# Side-chain requirements of a minibinder against a streptococcal TetR-like domain

A surface that mixes aromatic and aliphatic side chains with charged and amide groups poses a double problem: a binder must bury the nonpolar patches while leaving the polar groups with partners or access to water. The largely helical site considered here belongs to a TetR-like C-terminal domain-containing protein from Streptococcus, and the binder is a 64-residue minibinder with three helices. All structures and outcomes described are computational predictions, and none comes from experiment.

Target sequence: MKAQIGRASFYRYYSSLEDVLSQQSRHLMQEWGREFEANPQSTPDRVFQSLFQHFQEHKEFYSILYRYQLTQVIVDTIKEKIELTADLPNDVAYGKSFFAYAIFGWINEWISRGMTENPTQLNQLFQEQAGVILGTLQALYRQE

Starting binder sequence: SDEDDIRRLLLAIIEAAIVIEENAPGMSPEERRRARSRTGSDLLFAIFARYSPMGRRLFRRLRQ

The predicted pose of the binder on its target:
């Protein structure tokens, strides 16, 4: 009985913690988006650099998610930011999901490796890899 | 519409990538990297505009 009560209290605490962290993650992401768009000096080519900077500036918060194995909160926050909803046509929903997980995968690898690149360097790598992939696909397609 | 304009942007990006790869043998490694990074940047933004309301608002801003 005491062990089951302790277990039940633990699961209520963990669920409450996840809810708090999820709400904070959504708040931070929305705040970032609002601030980026409100700045008239913001340019589209700096969107992802600004996003990486956001993760670095809030490193302590995001590290809590890793400590508690709650990194799904990050991808769920990205999905919400791009408005991936249940009522979308399937092809749109799959595209949004693919994009959200691609962004998450890039950021997650950077965090797991210790954030050794600064946000400007990380963005340069992001742009370079996208360009390399595009060029590779075009070259292979053209050989057909 | 925004969808049509984003589609046209994506087609322009593909055409730019074709030109870059056709001219790549005459470029230095650094010139190739910069050219590919530029189209990579454009591609990432076009995808962002395609799938994100925030990206779409920024796309509209860029057009004027």
């Amino acid at each position: 009985m005491k062990a089951q009560i302790g277990r039940a209290s633990f699961y209520r605490y963990y669920s409450s913690l996840e809810d708090v962290l999820s709400q904070q993650s959504r708040h931070l992401m929305q705040e970032w988006g609002r601030e980026f768009e409100a700045n008239p000096q913001s340019t589209p080519d700096r969107v992802f650099q600004s996003l990486f900077q956001h993760f670095q500036e809030h490193k302590e918060f995001y590290s809590i998610l890793y400590r508690y194995q709650l990194t799904q909160v990050i991808v769920d926050t990205i999905k919400e930011k791009i408005e991936l909803t249940a009522d979308l046509p399937n092809d749109v929903a799959y595209g949004k999901s693919f994009f959200a997980y691609a962004i998450f995968g890039w950021i997650n690898e950077w965090i797991s490796r210790g954030m050794t690149e600064n946000p400007t360097q990380l963005n340069q790598l992001f742009q370079e890899q996208a360009g390399v992939i595009l060029g590779t696909l075009q070259a292979l397609y053209r050989q057909e | 519409s925004d969808e049509d304009d984003i589609r046209r942007l994506l087609l322009a990006i593909i055409e730019a990538a074709i030109v870059i790869e056709e001219n790549a043998p005459g470029m230095s490694p650094e010139e190739r990297r910069r050219a590919r990074s530029r189209t990579g940047s454009d591609l990432l933004f076009a995808i962002f505009a395609r799938y994100s309301p925030m990206g779409r608002r920024l796309f509209r801003r860029l057009r004027q």

Each trial makes substitutions in the running best, initially the starting binder, and is judged against it.

## 1. Y51R and R61E

Together, Y51R and R61E are predicted to weaken binding greatly. In the starting binder, Tyr51 of helix 2 rests against target Gly95, Lys96 and Phe99, while Arg61 of helix 3 hydrogen-bonds to the target backbone at Glu37 and Ser42. The variant cannot be placed reliably, so its contacts are unknown. Charge repulsion near target Lys96 or Glu37 is plausible, but neither substitution can be singled out.

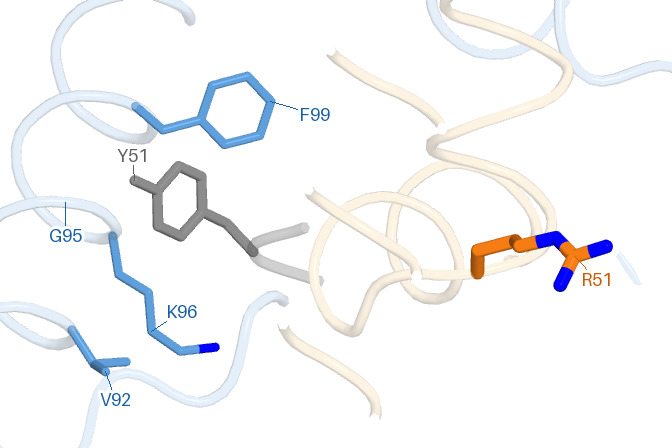
Y51R laid onto the earlier design's pose, with the old side chain in gray, the new one in orange, and target Val92, Gly95, Lys96 and Phe99 in blue. Each close-up shows one of several predicted models, with close polar atoms joined by dashes; only those that persist from model to model count as bonds in the text.

## 2. Y51L and R57Y

The predicted effect of Y51L with R57Y is strongly negative. The binder gives up both the ring at position 51 and the charge with which Arg57, on helix 3, pairs with target Glu37. Either loss could matter, and no dependable binding geometry emerges to distinguish them.

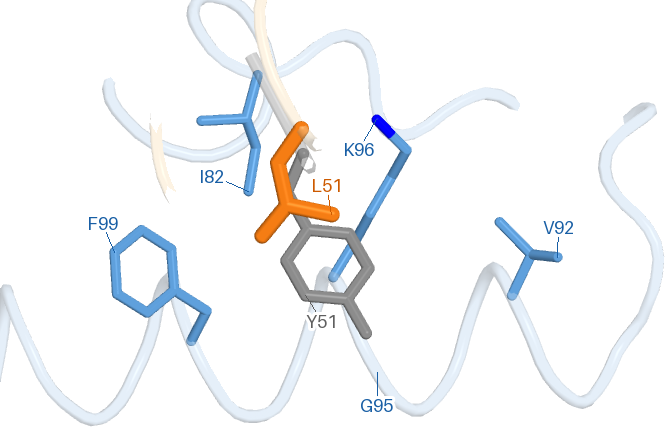
Y51L beside target Ile82, Gly95, Lys96 and Phe99.

## 3. Y51L and M54Q

Combining Y51L with M54Q is predicted to be severely damaging. Binder Met54, on helix 3, lies against target Trp32, Gly33, Phe36 and Glu37, a partly aromatic patch where a polar amide may be costly to bury. The variant's placement is again uncertain, however, and the loss of Tyr51 could suffice.

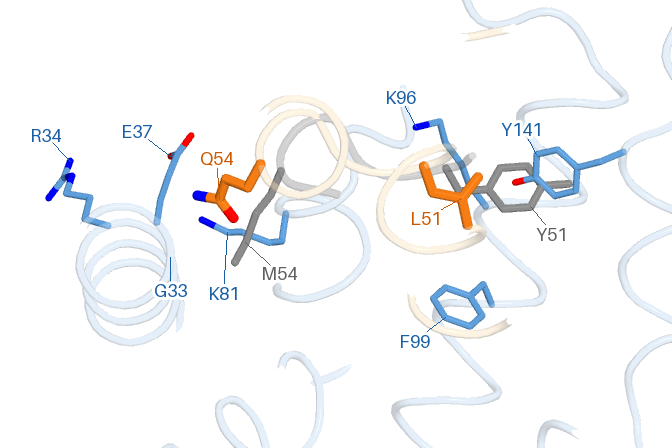
Y51L and M54Q, with target residues including Gly33, Glu37, Lys96 and Phe99.

## 4. S37R

S37R is predicted to strengthen binding. Serine at this helix 2 position only grazes target Gln127 and Glu128, whereas arginine lies along both, reaches target Gln124 and forms a salt bridge with Glu128. Greater reach and complementary charge probably explain the gain. S37R is carried forward in the running best.

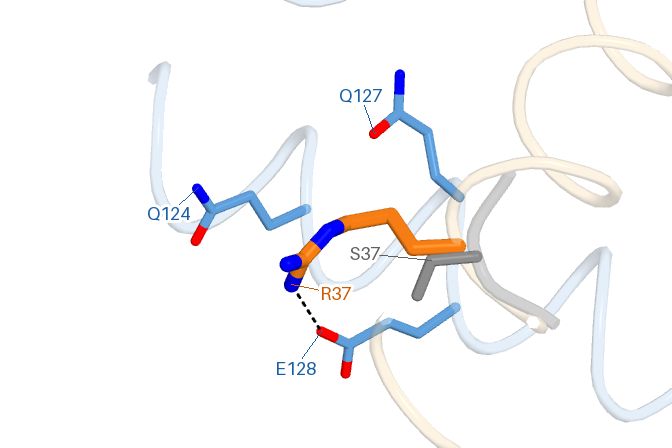
S37R with target Gln124, Gln127 and Glu128.

## 5. Y51F

Y51F is predicted to be tolerated, with no clear gain. Phenylalanine keeps the contacts with target Gly95, Lys96 and Phe99 and the backbone hydrogen bond to Lys96, while binder Ile18 picks up target Arg142. The hydroxyl therefore appears dispensable, although the running best retains tyrosine.

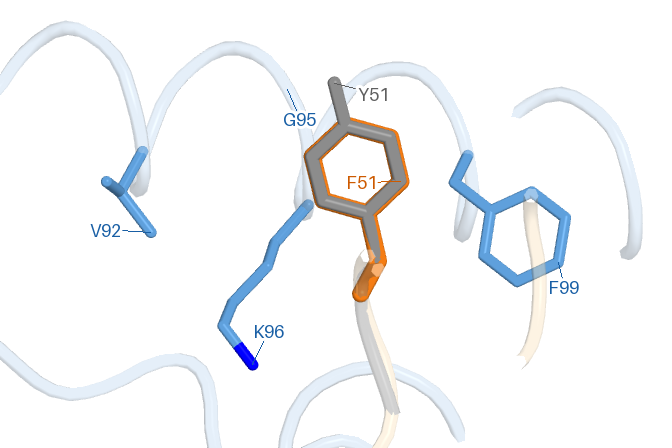
Y51F beside target Val92, Gly95, Lys96 and Phe99.

## 6. F48Y

F48Y is predicted to weaken binding. Binder Phe48, on helix 2, sits among the target's Val47, Phe48 and Phe99, and tyrosine touches the same residues. The contacts alone do not explain the result, though a hydroxyl in such nonpolar surroundings may shed water without finding a new partner.

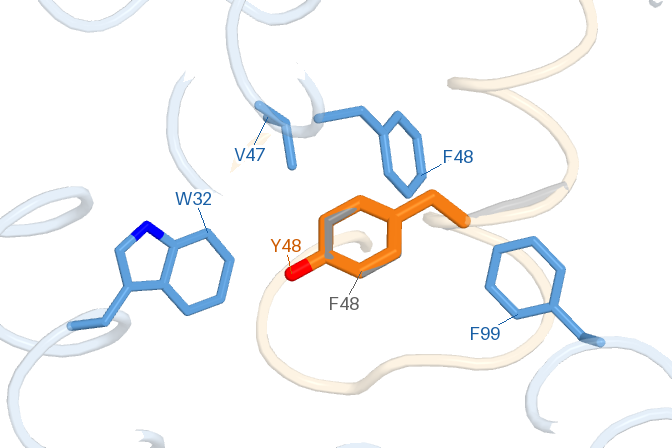
Binder substitution F48Y among target Trp32, Val47, Phe48 and Phe99.

## 7. I18R and R36Y

The pairing of I18R and R36Y is predicted to be advantageous. On helix 2, Tyr36 keeps the arginine's contact with target Gly131 and adds Val132, as suits a flat ring over the open surface at a glycine. On helix 1, Arg18 loses the isoleucine's contact with target Gln138 and approaches the like charge of target Arg142. The tyrosine's contacts look more favorable, but neither substitution is tested alone. Both join S37R in the running best.

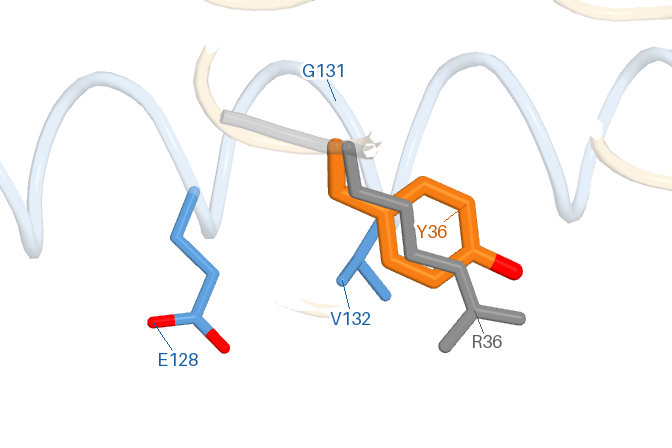
R36Y with target Glu128, Gly131 and Val132.

## 8. F48L

F48L leaves predicted binding essentially unchanged. Leucine still meets target Val47 and Phe99, although both it and binder Leu44 lose touch with the target's Phe48. A smaller hydrocarbon seems adequate here, but it is not adopted.

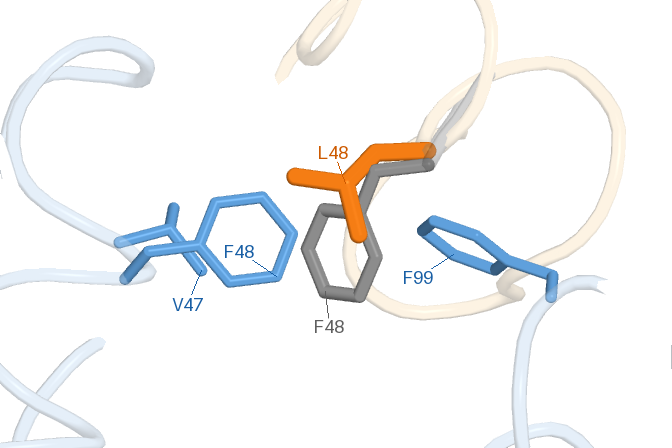
Binder substitution F48L beside target Val47, Phe48 and Phe99.

## 9. I13A and M54F

For I13A with M54F, the predicted effect is negative. Position 13, on helix 1, only brushes target Leu134 before and after. Phe54 trades the methionine's contact with target Phe36 for one with Lys81. Elsewhere, binder Leu44 and Pro53 lose target Phe48 and Ile82, respectively, and new contacts from binder Ile14 and Leu43 apparently fail to compensate.

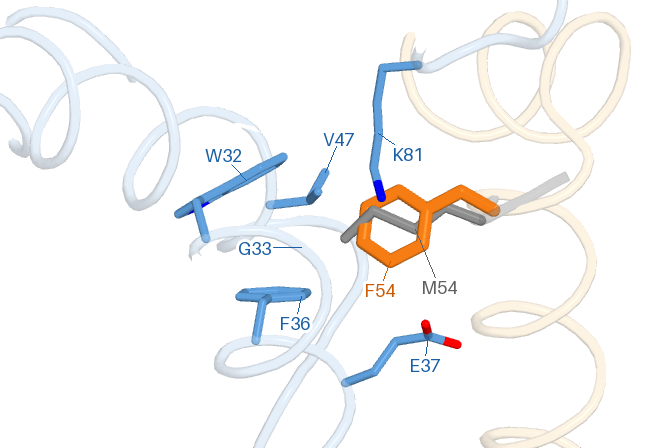
M54F among target Trp32, Gly33, Phe36, Glu37 and Lys81.

## 10. F48L and M54F

Introduced together, F48L and M54F are predicted to be damaging. Leu48 keeps the partners of the residue it replaces, but Phe54 exchanges target Phe36 for Val47 and Lys81, and binder Pro53 again parts from target Ile82. Since F48L alone is tolerated, suspicion falls on M54F.

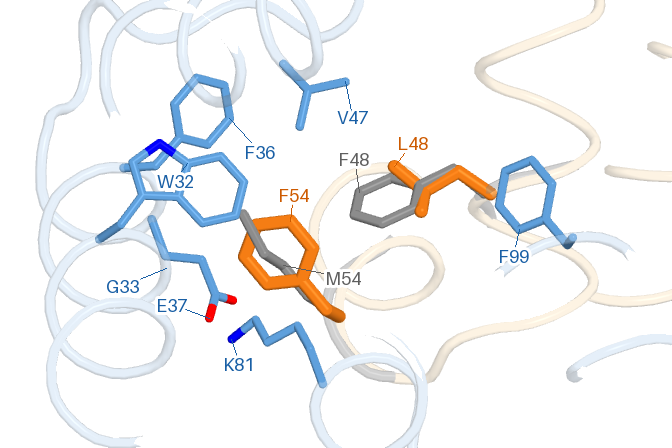
F48L and M54F with target Trp32, Phe36, Val47, Lys81 and Phe99.

## 11. M54F

On its own, M54F is predicted to weaken binding greatly. The ring retains all the methionine's partners and adds target Lys81, while binder Arg57 gains packing against target Glu37, so lost contacts are not the explanation. A reasonable inference is that flexible methionine fits this patch in a way that a rigid, bulkier ring cannot.

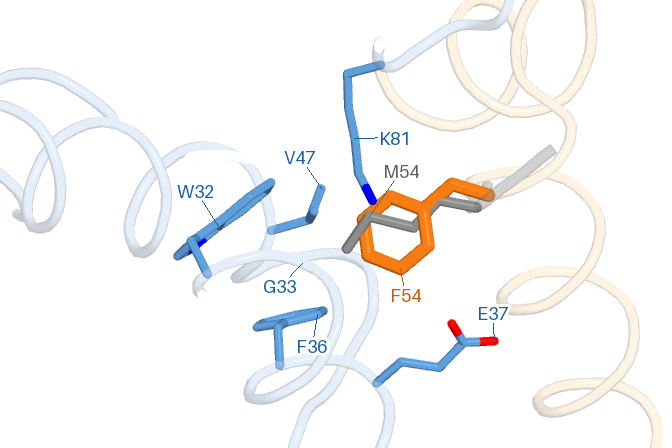
M54F beside target Trp32, Gly33, Phe36, Glu37 and Lys81.

## 12. M54F and F59L

M54F accompanied by F59L has a negative predicted effect. Phe54 touches the same residues as in trial 11, and position 59, on helix 3, makes no persistent target contact with either side chain. The contacts do not show why the penalty is smaller than for M54F alone.

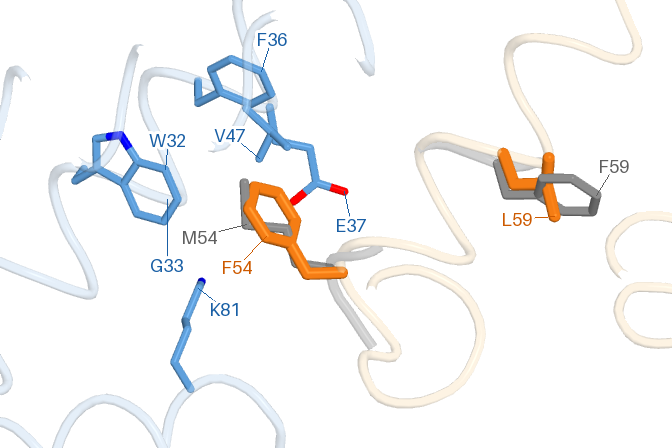
M54F and F59L, with target Trp32, Phe36, Glu37 and Lys81.

## 13. N23E

N23E is predicted to be neutral. Neither asparagine nor glutamate at this helix 1 position engages the target steadily, which probably explains why the added charge matters little. The running best keeps Asn23.

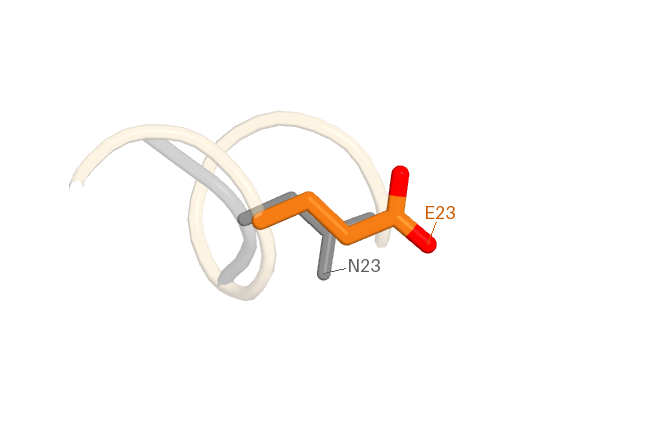
N23E, with no target residue near enough to be drawn.

## 14. I14V and E21L

Binding is predicted to weaken with I14V and E21L, both on helix 1. Position 14 stays at the margin of the interface, while Leu21 leaves the glutamate's partner, target Gly135, for Gln138 and Ala139. Binder Arg56 also comes near the positive charge of target Lys96. These shifts may contribute, but the effects of the substitutions cannot be separated.

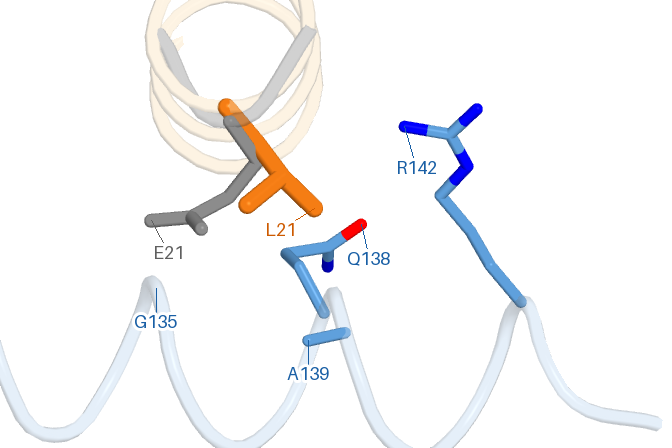
E21L with target Gly135, Gln138, Ala139 and Arg142.

## 15. F48W and S52L

F48W with S52L is predicted to be highly damaging. Trp48 keeps target Val47 but exchanges the target's Phe48 and Phe99 for Phe36, which binder Leu58 no longer reaches. In the loop after helix 2, Leu52 adds target Phe99 to the serine's contact with Ile82. Enlarging both side chains may overcrowd this hydrophobic region.

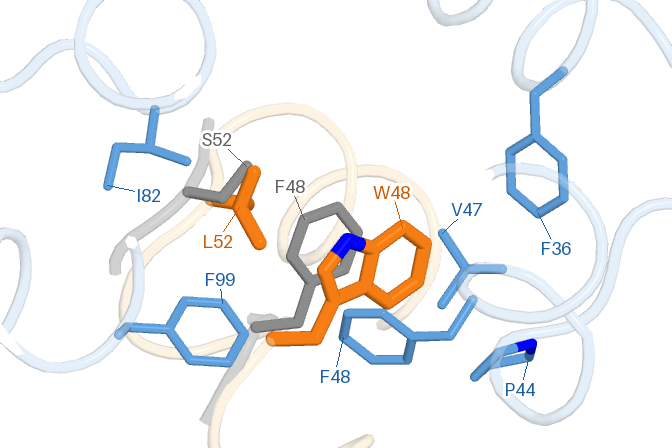
Binder substitutions F48W and S52L among target Phe36, Val47, Phe48, Ile82 and Phe99.

## 16. I47L

I47L is predicted to be tolerated. Both isomers reach from helix 2 to target Phe99, suggesting that the position of the branch matters little. With no clear gain, Ile47 stays.

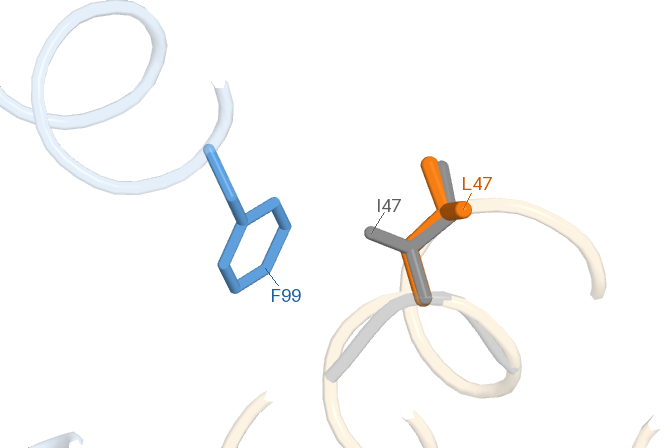
I47L next to target Phe99.

## 17. Y51Q

The predicted effect of Y51Q is negative. In the running best, Tyr51 lies against target Gly95 and Lys96. Glutamine preserves the Lys96 contact and backbone hydrogen bond and touches target Phe99, but leaves Gly95. Given the tolerance of phenylalanine, the missing feature is probably a flat aromatic face over the glycine.

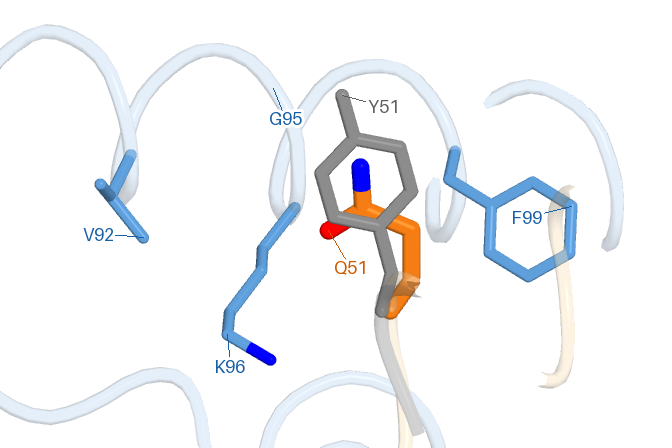
Y51Q beside target Val92, Gly95, Lys96 and Phe99.

## 18. E21R and Y51R

Jointly, E21R and Y51R are predicted to weaken binding greatly. Position 21 shifts from target Gly135 to Ala139. Arg51 keeps the tyrosine's contacts and adds target Phe99, but brings positive charge toward target Lys96. Binder Arg37 also loses its salt bridge with target Glu128. Any of these changes could contribute.

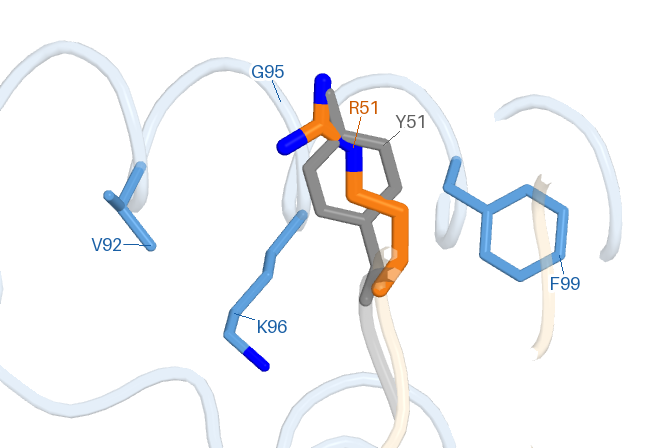
Y51R with target Val92, Gly95, Lys96 and Phe99.

## The resulting design

The best design overall is that of trial 7, carrying I18R, R36Y and S37R. It is predicted to bind far better than the starting binder, and its interface is modelled with confidence.

Final binder sequence: SDEDDIRRLLLAIIEAARVIEENAPGMSPEERRRAYRRTGSDLLFAIFARYSPMGRRLFRRLRQ

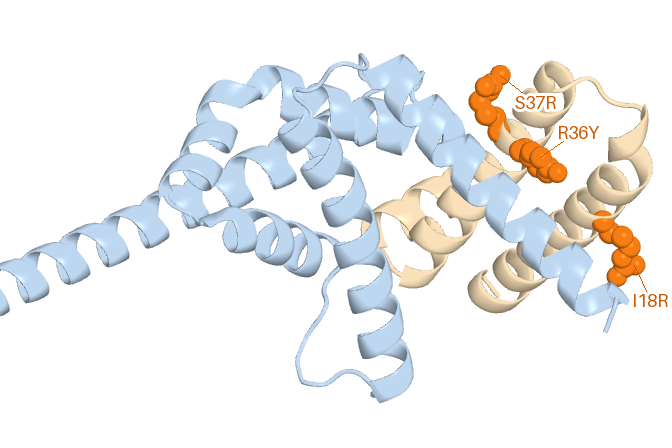
The whole final complex, with the target in pale blue, the binder in pale orange, and the side chains changed by I18R, R36Y and S37R as orange spheres.

## What the target asks of a binder

The predictions favor a hydrophobic center on binder helices 2 and 3. Leu44, Ile47 and Phe48 cover the region around the target's Phe48 and Phe99, while binder Met54 and Leu58 meet target Phe36. Position 47 accepts isoleucine or leucine, and position 48 phenylalanine or leucine. Among the residues tried, position 51 does best with an aromatic ring and position 54 with methionine.

Around this center, the predictions favor a long cationic side chain at position 37, within reach of target Glu128, and Tyr36 together with Arg18. Binder Glu21, Arg57 and Arg61 are reasonable to keep, although each is replaced only alongside another substitution.

The predictions disfavor a hydroxyl on the ring at position 48, phenylalanine at 54, loss of the ring at 51, and simultaneous enlargement of 48 and 52. At the central positions tested, the favored side chains are largely nonpolar and no bulkier than those already present.